# Nanobody variants against a HEPN domain-containing protein from Bacillota

The nanobody covered a largely helical, highly charged face of the target, a HEPN domain-containing protein from Bacillota. All structures and all effects on binding described here came from computation, and none was measured.

Target sequence: MNYWLDMGEYDLNTAKAMLDTKRYLYVGFMCHQVIEKMLKGSYVSQKEEVPPYTHNLAYLAELTGLTEEFTEDQRAFIRELRPLNIETRYPENKERIMQALDNEKCLEIYSKTKELSEWIQKRLRS

Starting nanobody: QVQLVESGGGLVQPGGSLRLSCAASGFSFRITSMSWVRQAPGEGFEWVSSINLVGITEDGDSAKGRFTTSRDDAKNTLYLQMSNLQPEDTGVYYCATEYDYGGRREFGSWGQGTQVTVSS

Co-folded model of the target and the binder:
Amino acid sequence: MNYWLDMGEYDLNTAKAMLDTKRYLYVGFMCHQVIEKMLKGSYVSQKEEVPPYTHNLAYLAELTGLTEEFTEDQRAFIRELRPLNIETRYPENKERIMQALDNEKCLEIYSKTKELSEWIQKRLRS
Amino acid sequence: QVQLVESGGGLVQPGGSLRLSCAASGFSFRITSMSWVRQAPGEGFEWVSSINLVGITEDGDSAKGRFTTSRDDAKNTLYLQMSNLQPEDTGVYYCATEYDYGGRREFGSWGQGTQVTVSS
């Protein structure tokens, strides 16, 4: 249970470091990883099973029942993180992501990731 | 508070072109996926195309090869460039915010729509 949440917080700190050093591709990627790990942590907390091996955030949110509790804005944000998982992307998509992400976008992505991460964690602790 | 206002519709002849615009306000447009959706007279809604925060587009069958979706984040504006228009493209064109629910594309906020009429 705490393993996934601990690694998610580590990734959030990493995302901040990437933002501070203008490594915007990795801000997007690390923010995806934060939410993936928080959702997997929620899965373990609820099901007491190893989470599915997947990078699909919407699917994980549905399996944990969190989709039903998300606002429309939170659901939209889950969808927006999807293209930022560069681990599963072809090189040409990575190039496009690198060219499209800037400080303003990454600041907003980071802020929403932090807010959603904290929301998920509070729910698990209550 | 979310406001989406489409413009640029009109009457064109078959084979003609139009550029639709959607002015957005009241939300963080630059990190929001946006869609174009249309409704022909007497028909249901048909998804036309989508564009995400990094500019990658996804096109429905009706859009492939003829329509180009783009965005200008500095102006909070979504665009649909339509070419080689045919009578079956007649309808009301809406812009909408988009999210994922149950593995499906869902639409949140909608504009009022702009009429496109293709007729000789």
């Amino acid at each position: 249970m705490n393993y996934w949440l601990d690694m998610g917080e580590y990734d959030l700190n990493t995302a901040k470091a990437m933002l501070d050093t203008k490594r915007y591709l990795y801000v997007g990627f690390m923010c995806h990883q934060v939410i993936e790990k928080m959702l997997k942590g929620s899965y373990v907390s609820q099901k007491e099973e190893v989470p599915p091996y997947t990078h699909n955030l919407a699917y994980l949110a549905e399996l944990t029942g969190l989709t039903e509790e998300f606002t429309e804005d939170q659901r939209a944000f889950i969808r927006e993180l999807r293209p930022l998982n560069i681990e599963t992307r072809y090189p040409e998509n990575k190039e496009r992501i690198m060219q499209a992400l800037d400080n303003e976008k990454c600041l907003e992505i980071y802020s929403k990731t932090k807010e959603l991460s904290e929301w998920i964690q509070k729910r698990l602790r209550s | 508070q979310v406001q989406l206002v489409e413009s640029g519709g009109g009457l064109v002849q078959p084979g003609g072109s139009l550029r639709l615009s959607c002015a957005a306000s009241g939300f963080s447009f630059r990190i929001t996926s946006m869609s174009w959706v249309r409704q022909a007279p007497g028909e249901g809604f048909e998804w036309v195309s989508s564009i995400n925060l990094v500019g990658i587009t996804e096109d429905g069958d009706s859009a492939k090869g003829r329509f180009t979706t783009s965005r200008d984040d500095a102006k909070n504006t979504l665009y649909l460039q339509m070419s080689n228009l045919q009578p079956e493209d007649t309808g009301v064109y809406y812009c909408a915010t988009e999210y994922d629910y149950g593995g499906r594309r869902e639409f949140g906020s909608w504009g009022q729509g702009t009429q496109v009429t293709v007729s000789s």

Residues are numbered sequentially along each chain, without an antibody numbering scheme. In the starting model, CDR1 lay against target Glu104, Lys105, Glu108 and Lys112 and also reached Glu80. CDR2 covered target Arg96 and the nonpolar side chains of Ile97, Ala100, Leu101 and Ile109. CDR3 rested on target Thr67, Glu72, Arg75, Ala76 and Arg79. All mutations were in the nanobody. Each variant was made from and compared with the current lead, initially the starting design.

Variant 1. I31F and G102H were made together. Ile31 in CDR1 had packed against target Lys105, Glu108 and Lys112, while Gly102 in CDR3 had only grazed target Glu62. Predicted binding was much weaker, and no reliable pose emerged. Both mutations added bulky rings that may not have fitted, but their effects could not be separated.

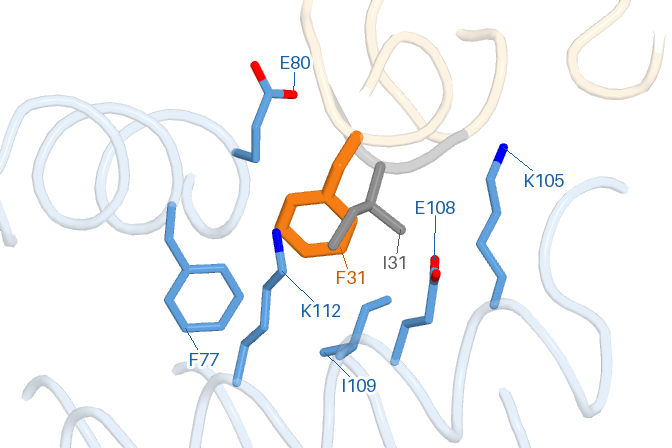
I31F near target Lys105, Glu108 and Lys112, with the old side chain in gray, the new one in orange and target residues in blue. Only one of the repeated predictions is pictured each time, with dashes for its possible hydrogen bonds; a bond that most other predictions lack is treated as absent in the text.

Variant 2. N52W and V54L both altered CDR2. Asn52 had lightly brushed target Glu80 and Pro83. Val54 had packed on target Ile97, Ala100 and Leu101, with a backbone hydrogen bond to Arg96. The pair was computed to be highly unfavorable, and the nanobody could not be placed with confidence. Either larger side chain might have crowded the loop off the surface.

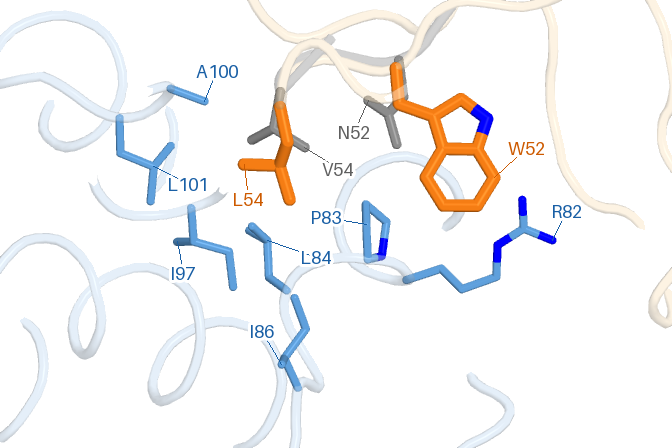
N52W and V54L with target Pro83, Leu84, Ile97, Ala100 and Leu101.

Variant 3. L53Y in CDR2 was combined with D100A in CDR3. Leu53 had rested on target Glu80 and Ile109 and made a backbone hydrogen bond to Lys105, and Asp100 had lain against target Arg79. The variant was far inferior by the score and had no dependable pose. Burying a tyrosine hydroxyl or removing an acid beside an arginine could each have been responsible.

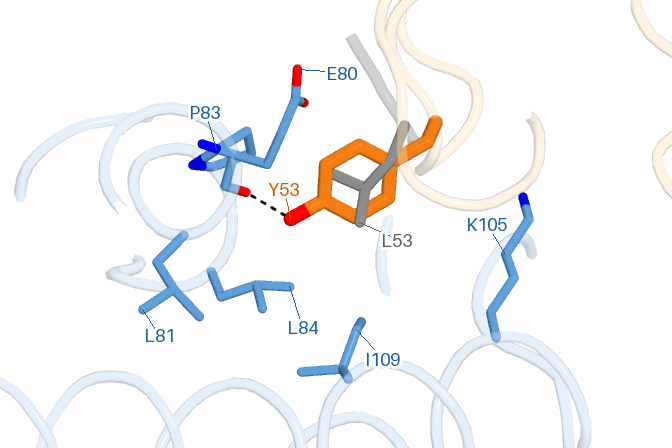
L53Y among target Glu80, Leu81, Pro83, Leu84 and Ile109.

Variant 4. I31N put a small amide in place of the isoleucine that had packed on target Lys105, Glu108 and Lys112. Predicted binding was essentially unchanged, and the mutation was not kept. Asn31 still packed on Lys105 and Glu108, and it hydrogen-bonded to Glu108 and the Lys105 backbone. Nanobody Asp100 gained a salt bridge to target Arg79, while Arg30 lost its packing on target Glu108 and Leu53 on target Ile109. The polar gains probably just offset the lost packing.

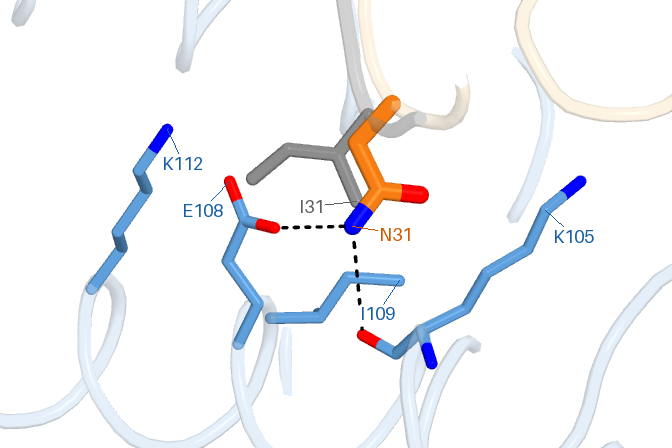
I31N beside target Lys105, Glu108, Ile109 and Lys112.

Variant 5. I31T replaced the same isoleucine, lying on target Lys105, Glu108 and Lys112, with a smaller branched residue. The mutation was computed to be neutral, so the lead stayed as it was. Thr31 packed on Glu108 and hydrogen-bonded to Glu108 and Lys112, and nanobody Asp100 again paired with target Arg79. This site apparently accepted compact, uncharged side chains, whether polar or nonpolar.

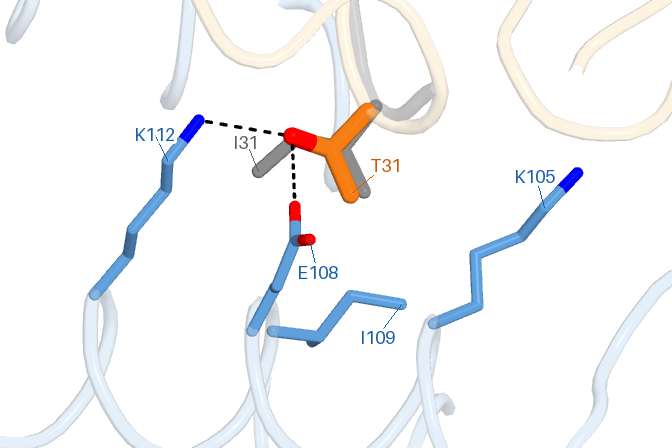
I31T beside target Lys105, Glu108, Ile109 and Lys112.

Variant 6. T32V swapped a hydroxyl for a methyl group at a CDR1 position that had only marginal contact with target Glu80. It was expected to hurt binding. Val32 made the same faint contact, so the contacts did not explain the loss. A wholly nonpolar side chain may simply have been a poorer neighbor for the carboxylate.

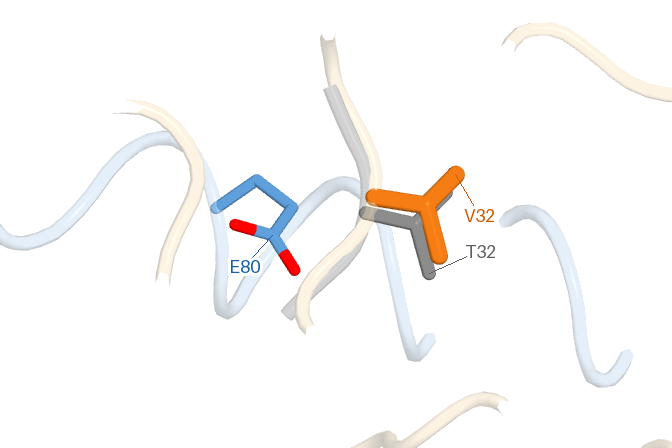
T32V next to target Glu80.

Variant 7. L53H changed the leucine that had packed on target Glu80 and Ile109 and bonded to Lys105 through its backbone. Predicted binding was far weaker, with no trustworthy pose. Together with the variant containing L53Y, this suggested that a polar ring was poorly suited to the mostly nonpolar surroundings of Ile109.

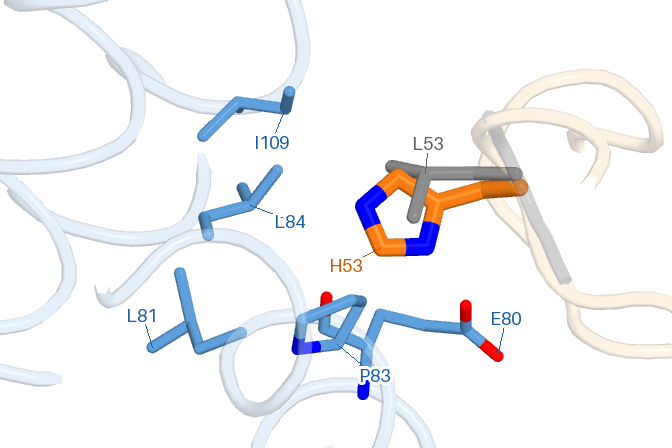
L53H laid onto the earlier design's pose, with target Glu80, Leu81, Pro83, Leu84 and Ile109.

Variant 8. I31K introduced a positive charge where isoleucine had contacted target Lys105, Glu108 and Lys112. It was computed to be strongly unfavorable, and the model did not settle on a convincing complex. Although Glu108 offered a possible partner, the long lysine was probably crowded and repelled by the flanking target lysines.

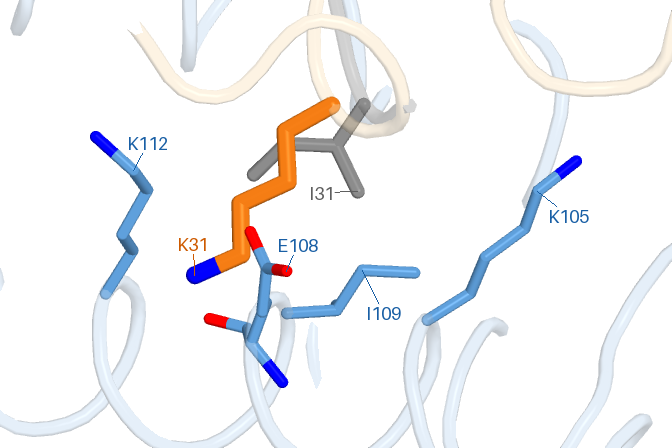
I31K laid onto the earlier design's pose, with target Lys105, Glu108, Ile109 and Lys112.

Variant 9. R30K exchanged one basic residue for another in CDR1. Arg30 had packed on target Glu104, Lys105 and Glu108 and formed salt bridges with the glutamates. The variant was superior by the score and became the current lead. Lys30 kept the salt bridges but no longer packed on Glu108, and nanobody Gly55 lost its backbone hydrogen bond to target Arg96. These changes did not account for the gain, though the slimmer lysine may have fitted the acidic site more easily.

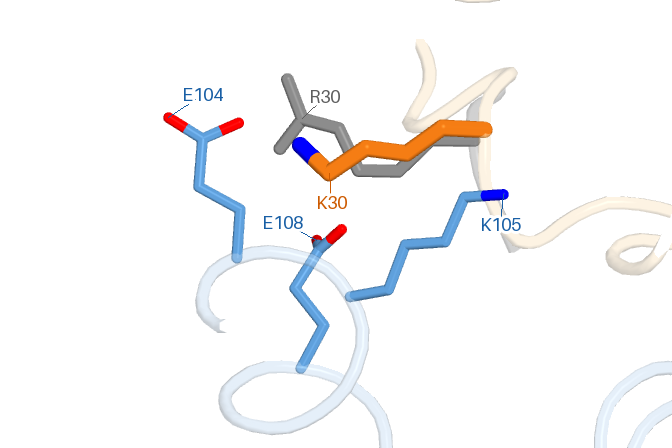
R30K with target Glu104, Lys105 and Glu108.

Variant 10. G103L added a nonpolar side chain to a CDR3 glycine that had scarcely reached target Glu62. Predicted binding was weaker. Leu103 came no closer to a real contact, and neighboring Gly102 lost a backbone hydrogen bond that it had made to Glu62 in the lead. Leucine probably shifted the loop while offering nothing to this polar surface.

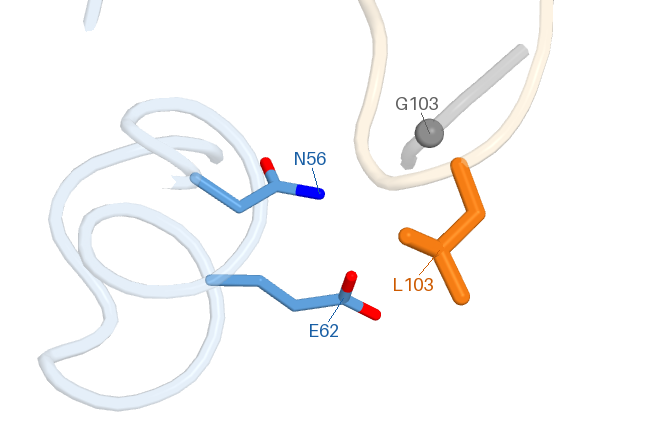
G103L near target Asn56 and Glu62.

Variant 11. T32R placed a long, basic side chain where threonine had just skimmed target Glu80. It was expected to help greatly and was carried forward with R30K as the current lead. Arg32 packed on target Ala76 and formed a salt bridge with Glu80, while nanobody Ser33 gave up its hydrogen bonds to that glutamate. Arginine likely succeeded by supplying both the reach and the complementary charge that threonine and valine lacked.

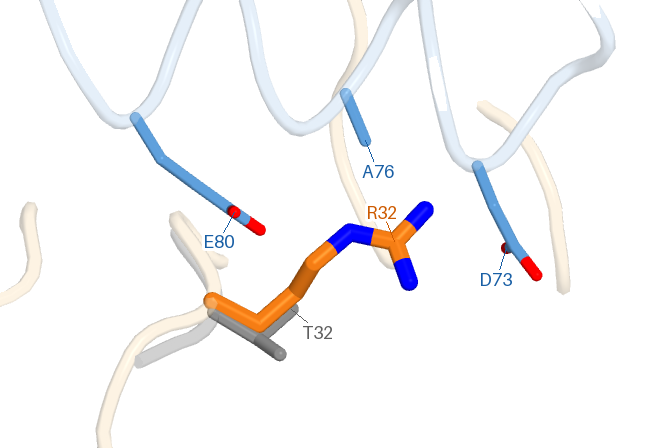
T32R with target Asp73, Ala76 and Glu80.

Variant 12. L53F enlarged Leu53, which in the current lead packed on target Pro83 and kept its backbone hydrogen bond to Lys105. The variant was about level by the score and was not adopted. Phe53 contacted target Glu80, Leu84, Leu101 and Ile109, but nanobody Arg32 lost its salt bridge and Ser33 resumed hydrogen bonding to Glu80. The site evidently had room for a nonpolar ring, though the added packing may have been cancelled by the lost charge pair.

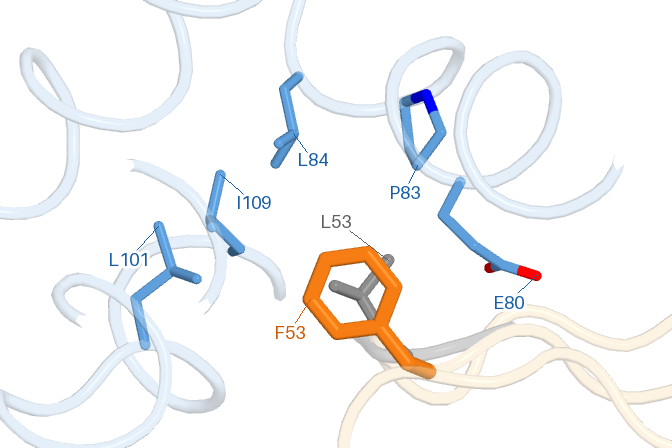
L53F among target Glu80, Pro83, Leu84, Leu101 and Ile109.

Variant 13. G102D put an acid at the glycine whose backbone had hydrogen-bonded to target Glu62. It was computed to be unfavorable. Asp102 sat close to the like charge of Glu62, and nanobody Ser33 again replaced Arg32 as the partner of target Glu80. Repulsion probably contributed, as may the loss of glycine's flexibility.

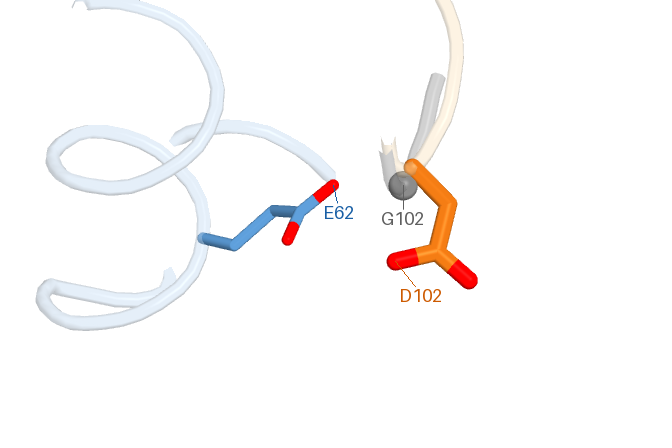
G102D next to target Glu62.

Variant 14. N52D and G103N were introduced together. Asn52 had packed on target Pro83, and Gly103 had no consistent contact with the target. Predicted binding was stronger, and both mutations joined the current lead. Asp52 stayed on Pro83, and Asn103 only brushed target Glu62. Nanobody Ser33 now packed against and hydrogen-bonded to target Arg79, and Asp100 switched its salt bridge from Arg79 to Arg82. Nanobody Arg105 was no longer close to the like charge of Arg79, while Gly102 lost its bond to Glu62. Better charge matching around the target arginines may have explained the gain, but neither mutation could be credited alone.

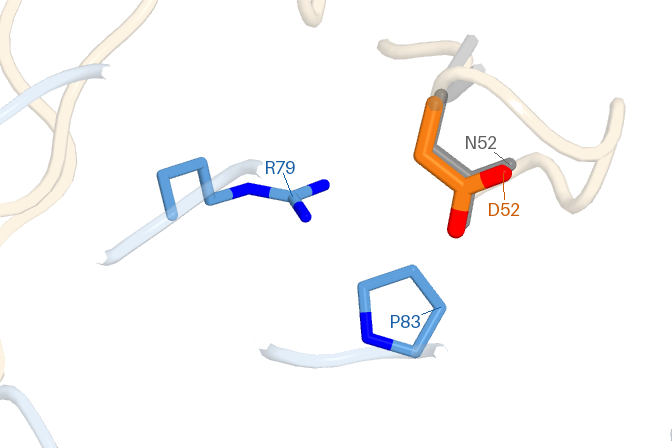
N52D near target Arg79 and Pro83.

Variant 15. G102T added a branched side chain to a glycine that now lightly touched target Ala58, Glu62 and Thr67. The variant was markedly inferior by the score. Thr102 packed on Glu62, but nanobody Val54, over in CDR2, lost its packing on target Pro83. Every replacement of Gly102 had fared poorly, suggesting that the loop needed glycine's small size or backbone freedom.

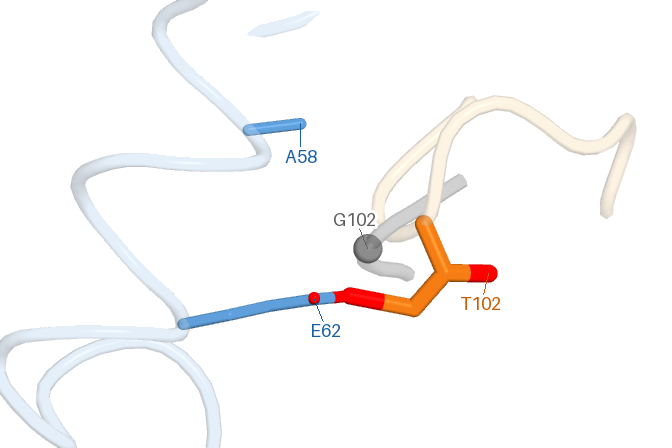
G102T with target Ala58 and Glu62.

Variant 16. S33L replaced the CDR1 serine that had packed on and hydrogen-bonded to target Arg79. The mutation was expected to hurt. Leu33 retained the packing without the hydrogen bond, and nanobody Glu98 lost its salt bridge to Arg79. Nanobody Arg32 gained a salt bridge to target Asp73, which apparently did not make up for depriving Arg79 of polar partners.

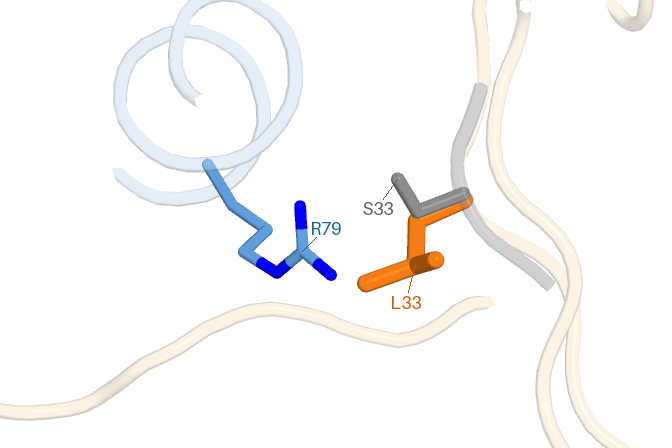
S33L against target Arg79.

Variant 17. L53F was paired with Y101G. Leu53 had packed on target Pro83 and made a backbone hydrogen bond to Lys105, and Tyr101 in CDR3 had lain on target Thr67 and Arg75. The combination was computed to be unfavorable. Phe53 contacted target Glu80, Pro83, Leu84, Leu101 and Ile109, whereas Gly101 merely grazed Ala58. New salt bridges joined nanobody Glu98 to target Arg82 and nanobody Glu106 to target Arg75, and the Gly102 backbone bonded to target Asn56. Since L53F alone had been neutral in an earlier lead, losing the tyrosine was the likelier cause, although Y101G was never tried alone.

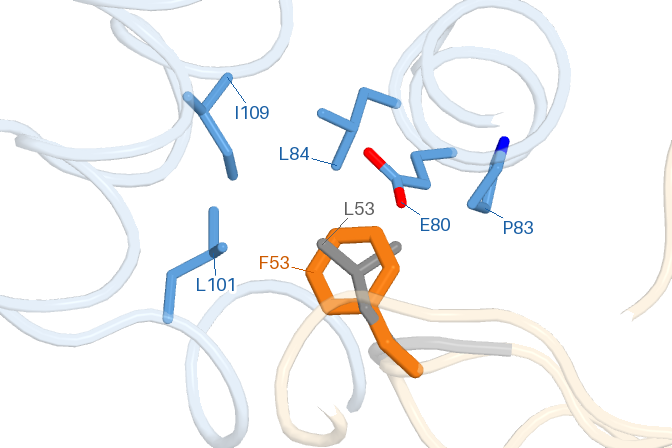
L53F with target Glu80, Pro83, Leu84, Leu101 and Ile109.

Variant 18. I31K was made in the current lead, where Ile31 packed on target Glu80 as well as Lys105, Glu108 and Lys112. Predicted binding was much weaker, and again no credible pose was found. The changes elsewhere had not rescued lysine here, consistent with a local conflict with the target's own lysines.

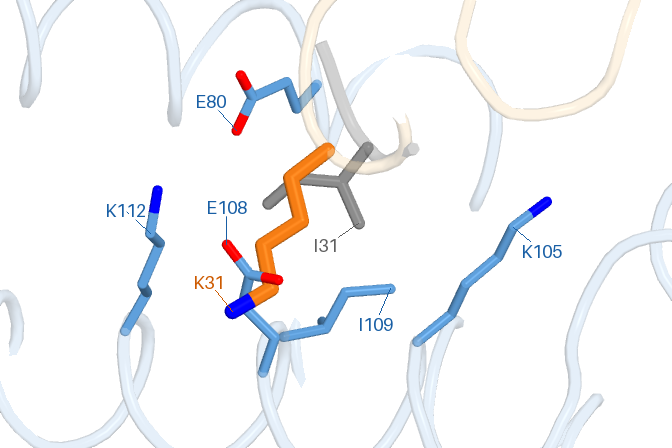
I31K laid onto the earlier design's pose, with target Glu80, Lys105, Glu108, Ile109 and Lys112.

The best design overall was variant 14, carrying R30K, T32R, N52D and G103N. Its predicted binding was far stronger than that of the starting nanobody, and its interface was modelled with confidence.

Final nanobody: QVQLVESGGGLVQPGGSLRLSCAASGFSFKIRSMSWVRQAPGEGFEWVSSIDLVGITEDGDSAKGRFTTSRDDAKNTLYLQMSNLQPEDTGVYYCATEYDYGNRREFGSWGQGTQVTVSS

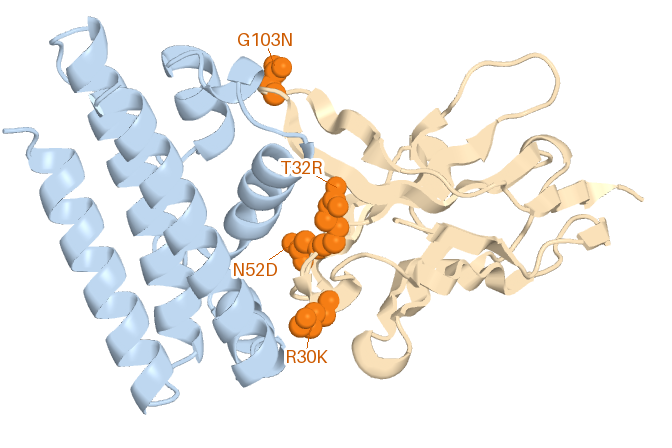
The whole final complex, with the target in pale blue, the nanobody in pale orange and the side chains that differ from the start as orange spheres.

Against this target, the predictions favored basic CDR1 residues facing the glutamates: lysine at nanobody position 30 near target Glu104 and Glu108, and especially arginine at 32, reaching over Ala76 to Glu80. Between them, position 31 suited a compact, uncharged residue such as isoleucine, threonine or asparagine. Target Arg79 and Arg82 were well served by polar and acidic partners, namely nanobody Ser33, Glu98 and Asp100. Asp52 and Asn103 were favored as a pair.

Much of the remaining interface came from packing. Nanobody position 53 suited leucine or phenylalanine, and Val54 covered target Pro83, Ile97 and Ala100. Nanobody Tyr99 and Tyr101 lay around target Arg75, although Tyr99 was never varied. The predictions argued against lysine at 31, nonpolar replacements at 32, 33 or 103, polar rings at 53, and giving up Gly102 or, less certainly, Tyr101. They also disfavored enlarging positions 52 and 54 together.